The target is RNA 2',3'-cyclic phosphodiesterase from Amycolatopsis.

Target sequence: MTLFSALIPPDRVLDQVAAALGTPGGEGFRWSPREDWHVTLGFYGADDPAGRGDWLAGRLAGAGPLDLRLEKAATFPGVLWLSVSGTGLHELALRAGAESEGRPYVAHLTLARFPRDRPDAASAWEERLAGFTSETWTATEAVLMSSDREQGVSRYRVIRSYALNHARD

Starting minibinder: NDELDELEQEFENELNNLLSEFMYAYRDYRRAQANRGDDDRASRRAGRYAEAYYRRMMREYDRMFQRYEDRMREARRRQ

Modelled complex:
């Protein structure tokens, strides 16, 4: 079971993203469906959900809520994403195991993948979303998710939730 | 088809695992590009390092994507 931890923006923020996108399109673009939109904290790969779930509970113990905002779109070759900002977000990701293998953490919400040989189409979307800023929301829970296709309906499934309310254990 | 769906999910998991590092290299590269007008030797050295790192990460992305494409093509041939 492939596991990762994430924050999921509330529906009103996802509505703002959907409104800014309008009708997503473009030759060769593979758009992430709205039900899959998330902000990854840590990626664990193939792992035991009970054991990883208990480990994450310990790592997040005492963590409090965070004020977050989605910001302008950006690209690198092949991927379109929204930037994410918020005081304490990087520290929360570190608690969740980000950078444990030395890889730097960059908070983001992936919108689409696209052919690397179509930079003009990607630039058009980046320009269209250059002024996008969501409302600020308070993240009050983190989730452990699986990304396996065993269910057939959704690529991602919430395994366990963790309140971000300063509680320890 | 189940095999094609599994290959796609494997690629997406691998990409998600590395995506922050790809984005970090890109942001570092973009920051260095914004400072390209600086004549100071340290800034030029930092810019060359950032560009080299970004290009190495993009080569890693290309290898990952090429492996995925090759596996998809082979899987389609067996149908």
């Amino acid at each position: 079971m492939t596991l990762f931890s994430a924050l999921i923006p509330p529906d009103r923020v996802l509505d703002q993203v959907a409104a800014a996108l309008g009708t997503p399109g473009g030759e060769g673009f593979r758009w992430s469906p709205r039900e899959d939109w998330h902000v990854t904290l840590g990626f664990y790969g193939a792992d035991d959900p009970a054991g990883r779930g208990d480990w994450l509970a310990g790592r997040l113990a005492g963590a409090g809520p965070l004020d977050l905002r989605l910001e302008k779109a950006a690209t690198f070759p092949g991927v379109l994403w929204l930037s994410v900002s918020g005081t304490g977000l990087h520290e929360l990701a570190l608690r969740a195991g980000a950078e444990s293998e030395g890889r730097p953490y960059v908070a983001h919400l992936t919108l689409a993948r696209f052919p690397r040989d179509r930079p003009d189409a990607a630039s058009a979307w980046e320009e269209r979303l250059a002024g996008f800023t969501s409302e600020t929301w308070t993240a009050t829970e983190a989730v452990l998710m699986s990304s396996d296709r065993e269910q057939g309906v959704s690529r991602y499934r919430v395994i366990r939730s963790y309140a971000l309310n300063h509680a320890r254990d | 088809n189940d095999e094609l769906d599994e290959l796609e999910q494997e690629f997406e998991n691998e990409l998600n695992n590395l995506l922050s590092e790809f984005m970090y290299a890109y942001r570092d590269y973009r920051r260095a590009q914004a400072n390209r007008g600086d004549d100071d030797r340290a800034s030029r050295r930092a810019g060359r390092y950032a560009e080299a790192y970004y290009r190495r990460m993009m080569r890693e992305y290309d290898r990952m994507f090429q492996r995925y494409e090759d596996r998809m093509r082979e899987a389609r041939r067996r149908q």

All structures and binding effects here are model predictions, so experiments might show something different.

## Variant 1: Y24F, Y26L

Problem: Are the binder swaps Y24F and Y26L predicted to disrupt association with the target?

Solution: Yes, severely. The starting design remains the template, meaning the best design so far. Its Y24 rests against target P104 and V106, and its Y26 against target T75 and F76. The variant cannot be placed reliably, so the cost of each swap is unclear.

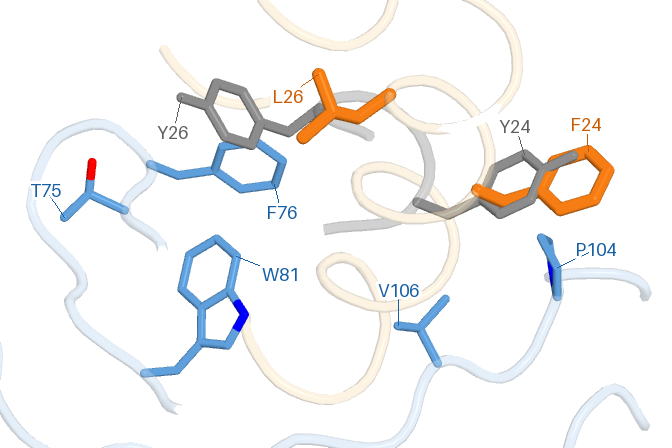
Y26L and Y24F near target T75, F76, P104 and V106, with old side chains gray, new ones orange and target residues blue. Only one of the repeated predictions is pictured each time, with dashes for its possible hydrogen bonds; only those that persist from model to model count as bonds in the text.

## Variant 2: F11M, E12L, Y68G

Problem: Are F11M, E12L and Y68G expected to harm or help the complex?

Solution: Harm it badly, leaving no dependable binding position. Leucine cannot replace E12's salt bridges to target R113 and R155. F11 only grazes the target and Y68 has no steady contact, though glycine could weaken the second helix.

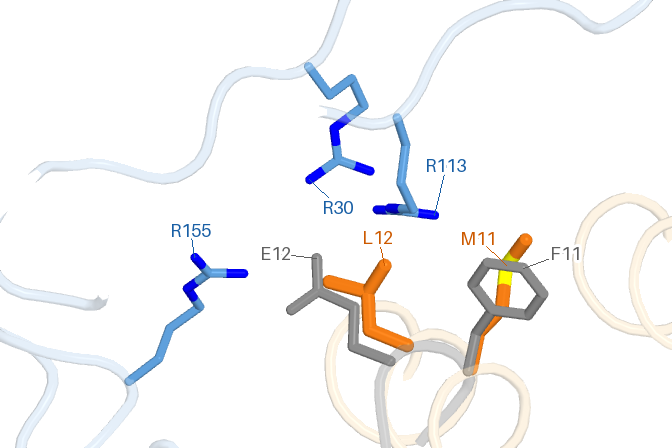
E12L and F11M, laid onto the template's pose, near target R30, R113 and R155.

## Variant 3: N17V, S20V, F22L

Problem: Should we expect N17V, S20V and F22L to keep, gain or lose binding?

Solution: Likely to lose much of it. In the template, N17 meets target F43, S20 hydrogen-bonds to the backbone of target V106, and F22 leans on target F76. Valine cannot make that side-chain bond, but the variant's placement is too uncertain to single out a cause.

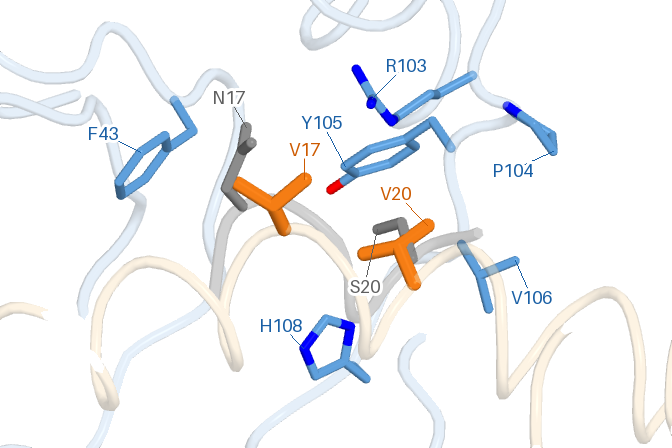
S20V and N17V, laid onto the template's pose, near target F43, Y105 and V106.

## Variant 4: N16H, Y24H

Problem: Are N16H and Y24H a predicted upgrade over the template?

Solution: Yes, and both carry forward. N16 touches only target F43, whereas histidine also reaches target F4 and T40 and hydrogen-bonds to T40. A polar ring seems well suited to this mix of aromatic and hydroxyl groups. H24 keeps target P104 but lets go of V106.

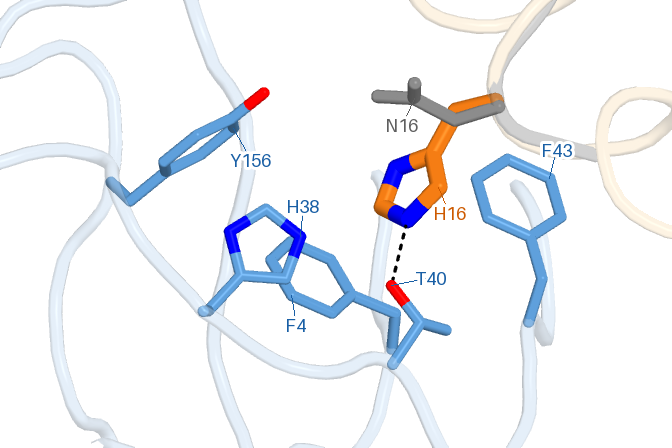
N16H near target F4, T40 and F43.

## Variant 5: H16D, E21G

Problem: For predicted binding, are H16D and E21G an improvement or a regression?

Solution: A large regression. Aspartate gives up the histidine's contacts and merely brushes target Y156. Glycine loses nearly all of E21's contact with target R103 and P104. Both losses may contribute.

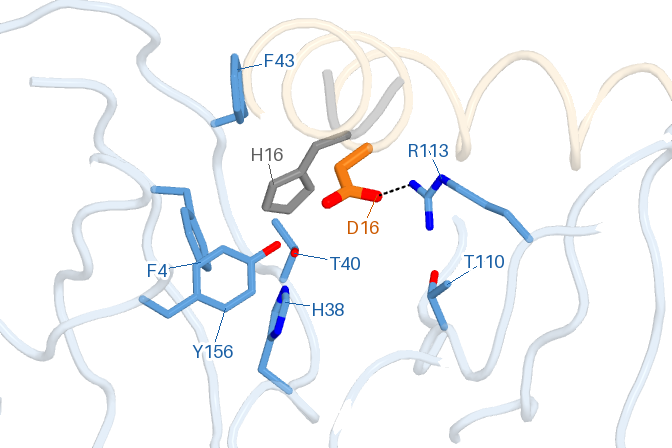
H16D near target F4, T40, F43 and Y156.

## Variant 6: H16L, E21D, H24E

Problem: How do H16L, E21D and H24E change modelled binding?

Solution: They erode it sharply, and no trustworthy complex emerges. Leucine cannot hydrogen-bond to target T40, while the other swaps shorten or replace side chains that meet target R103 and P104. Their effects cannot be separated.

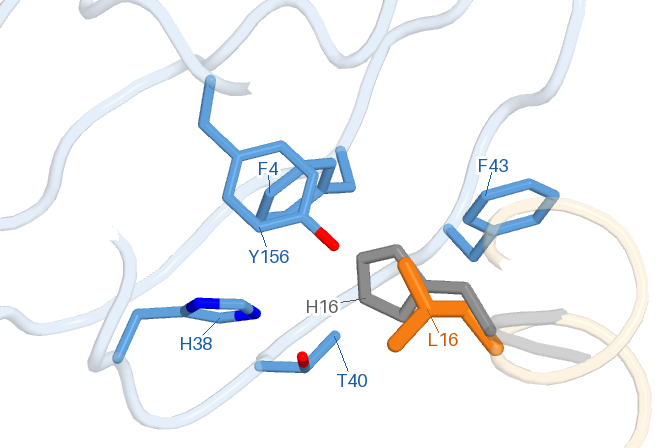
H16L near target F4, T40 and F43.

## Variant 7: S20Q, F65H

Problem: Do S20Q and F65H disrupt the predicted association?

Solution: Yes, severely. Glutamine keeps the bond to target V106 and adds contact with P104, while position 65 loses only a faint touch on target R113. These changes explain little. Elsewhere, binder H16 loses target F4 and binder N13 loses its bond to target S147, so the longer side chain may shift the helix.

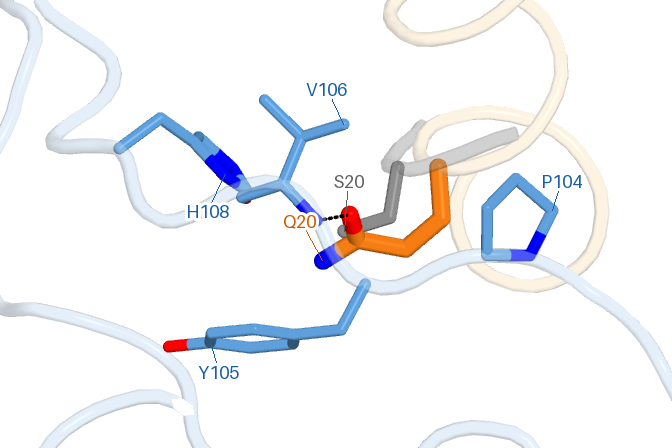
S20Q near target P104, Y105 and V106.

## Variant 8: N13D, H24Y

Problem: Are N13D and H24Y predicted to be harmful or helpful?

Solution: Neither, so the template stays. Aspartate preserves the hydrogen bonds to target T2 and S147, and tyrosine regains target V106. Since restoring Y24 costs nothing apparent here, the earlier gain probably comes from H16.

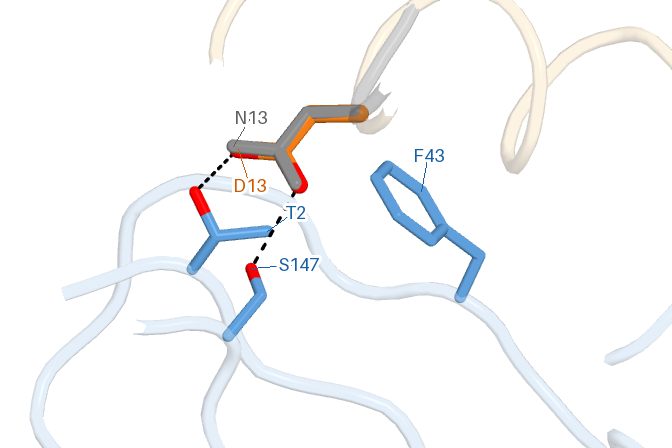
N13D near target T2 and S147.

## Variant 9: F11K, Y26L

Problem: Is the variant with F11K and Y26L expected to keep, gain or lose binding?

Solution: Likely to lose binding. F11 rests on target R113 in this template, but lysine makes no steady contact, perhaps because the positive charges repel. L26 keeps target F76 and loses T75. Binder E8 also loses its salt bridge to target R30.

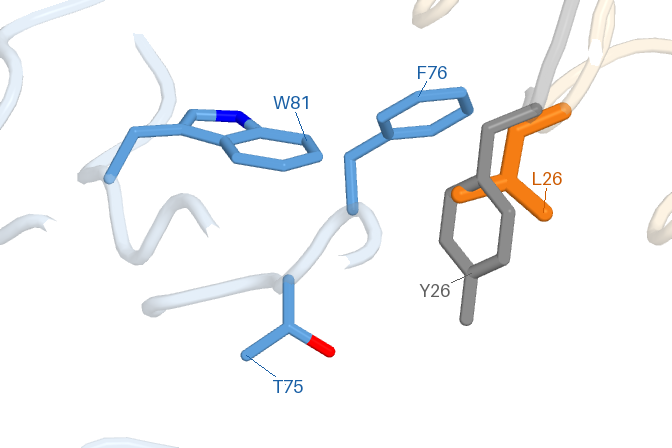
Y26L near target T75 and F76.

## Variant 10: E8D, N13D

Problem: Do E8D and N13D upgrade predicted binding?

Solution: No, it's a sideways move, and neither is kept. D8 forms salt bridges with target R113 and R155 as well as R30, and D13 again holds target T2 and S147. The added bridges bring no evident benefit, possibly because binder E12 already engages those arginines.

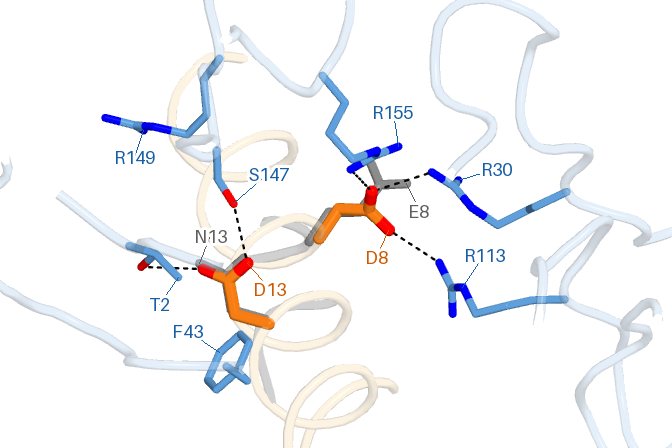
E8D and N13D near target T2, R30, R113, S147 and R155.

## Variant 11: L4E, M23L

Problem: In modelled binding, are L4E and M23L an improvement or a regression?

Solution: An improvement, and both join the template. L23 keeps methionine's contacts with target W81, V106 and H108 and adds F76, suggesting that leucine fits this largely nonpolar patch better. Binder Y61 gains a hydrogen bond to the backbone of target P77. Position 4 makes no steady contact either way, though an indirect effect is possible.

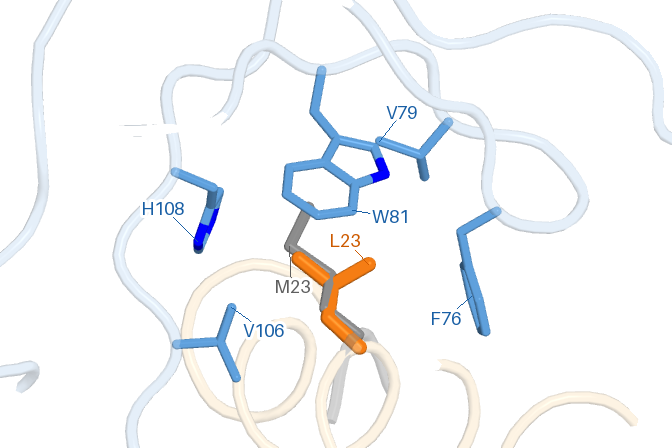
M23L near target F76, W81, V106 and H108.

## Variant 12: L15A, L18M

Problem: Briefly, what are L15A and L18M predicted to do to binding?

Solution: They erode it badly, and the binder's position becomes uncertain. L15 and L18 lie against target R113 and R103, respectively. Alanine probably leaves a gap beside R113, although the methionine may share the blame.

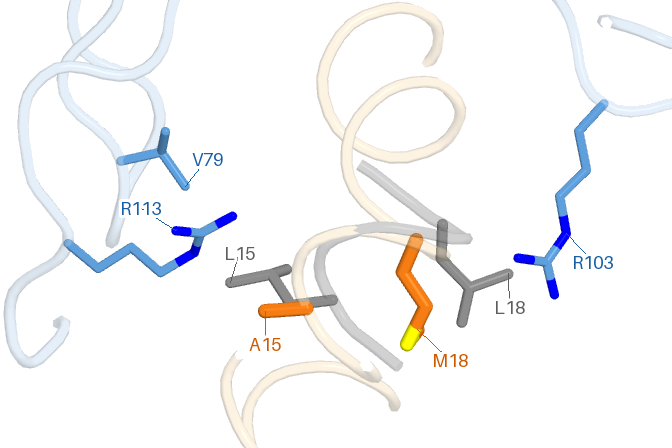
L15A and L18M near target V79, R103 and R113.

## Variant 13: H16L, S20F

Problem: Are H16L and S20F expected to disrupt association?

Solution: Yes. L16 still touches target F4 and F43 and reaches Y156, but loses the hydrogen bond to T40. F20 contacts target T40, Y105, V106 and H108, yet gives up serine's bonds to the backbone of P104 and V106. Extra nonpolar contact apparently fails to repay the lost bonds.

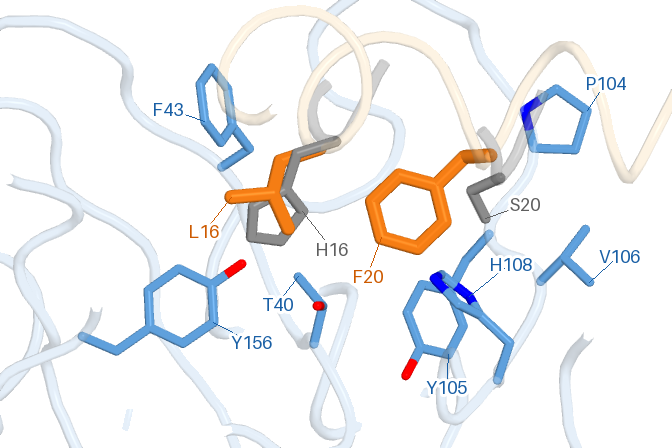
H16L and S20F near target T40, F43, P104, V106 and Y156.

## Variant 14: N13Y, D62Y

Problem: Do the predictions find N13Y and D62Y harmful or helpful?

Solution: Very harmful, with no reliable placement on the target. Tyrosine may be too bulky where N13 hydrogen-bonds to target T2 and S147. At position 62, it removes the charge that pairs with target R116.

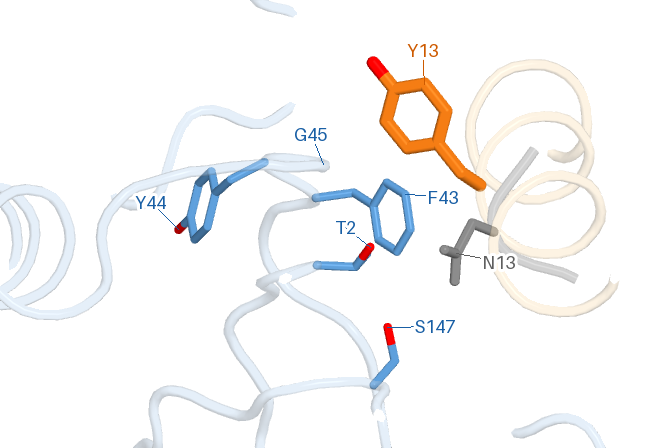
N13Y near target T2, F43 and S147.

## Variant 15: L15F, N17G, F65E

Problem: Would you expect L15F, N17G and F65E to keep, gain or lose binding?

Solution: Likely to gain binding, and all three carry forward. F15 retains target R113 and extends to V79. E65 turns a glancing contact with target R116 into a salt bridge, while G17 largely withdraws from target F43. The larger side chain at 15 and the new charge pair are both plausible contributors, but neither is tested alone.

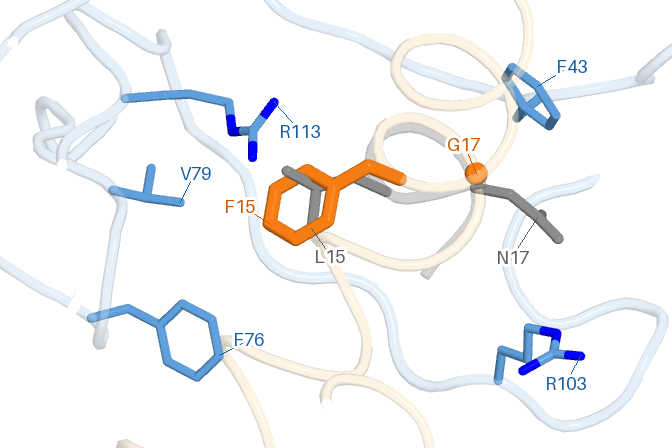
L15F and N17G near target F43, V79 and R113.

## Variant 16: L23I, D62Y

Problem: Are L23I and D62Y a predicted upgrade?

Solution: No, a downgrade. Isoleucine touches the same target residues as leucine, while Y62 lies against target R116 without a salt bridge. Binder Y61 also loses its bond to target P77. Both variants carrying D62Y fare worse, which suggests the charge matters, although isoleucine's shape could contribute here.

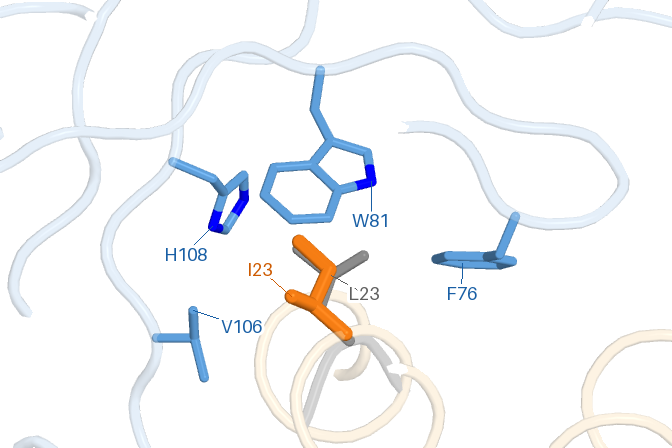
L23I near target F76, W81, V106 and H108.

## Variant 17: F11Y, E12D

Problem: Are F11Y and E12D an improvement or a regression in predicted binding?

Solution: Neither; the variant performs on par and the template stays. Y11 trades nonpolar contact with target R113 for a hydrogen bond, and D12 keeps the salt bridges to target R30, R113 and R155. Charge seems to matter more than length at position 12.

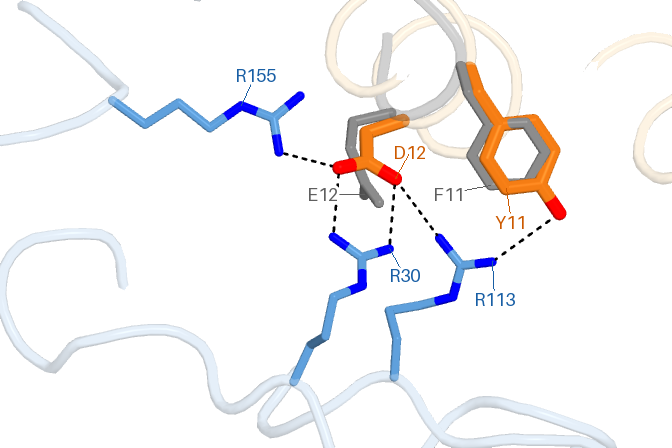
E12D and F11Y near target R30, R113 and R155.

## What this target wants

The best design is variant 15, which carries L4E, L15F, N16H, N17G, M23L, Y24H and F65E. It is predicted to bind far better than the start, with a confidently modelled interface.

Final sequence: NDEEDELEQEFENEFHGLLSEFLHAYRDYRRAQANRGDDDRASRRAGRYAEAYYRRMMREYDRMEQRYEDRMREARRRQ

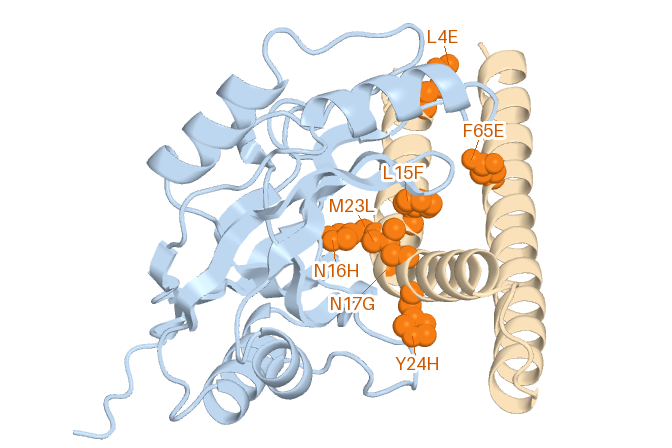
The final complex, with the target pale blue, the binder pale orange and side chains that differ from the start as orange spheres.

The predictions favor acidic side chains facing the target's arginines: binder positions 8 and 12 near R30, R113 and R155, position 21 near R103, and positions 62 and 65 near R116. Aspartate and glutamate both serve at 8 and 12.

They also favor hydrogen bonders of the proper size: asparagine or aspartate at 13 for target T2 and S147, histidine at 16 for target T40 and its aromatic neighbors, and serine at 20 for the target's loop backbone.

Nonpolar contact comes from binder F15 and L19 beside target V79, L23 against target W81, and F22, Y26, M58 and Y61 around target F76. Position 11 accepts phenylalanine or tyrosine, and 24 accepts histidine or tyrosine.

Most swaps come in groups, so the warnings are inferences. The predictions argue against enlarging 13 or 20, shrinking 15 or 26, replacing H16 with leucine or aspartate, placing lysine at 11, and removing the charge at 12, 21 or 62.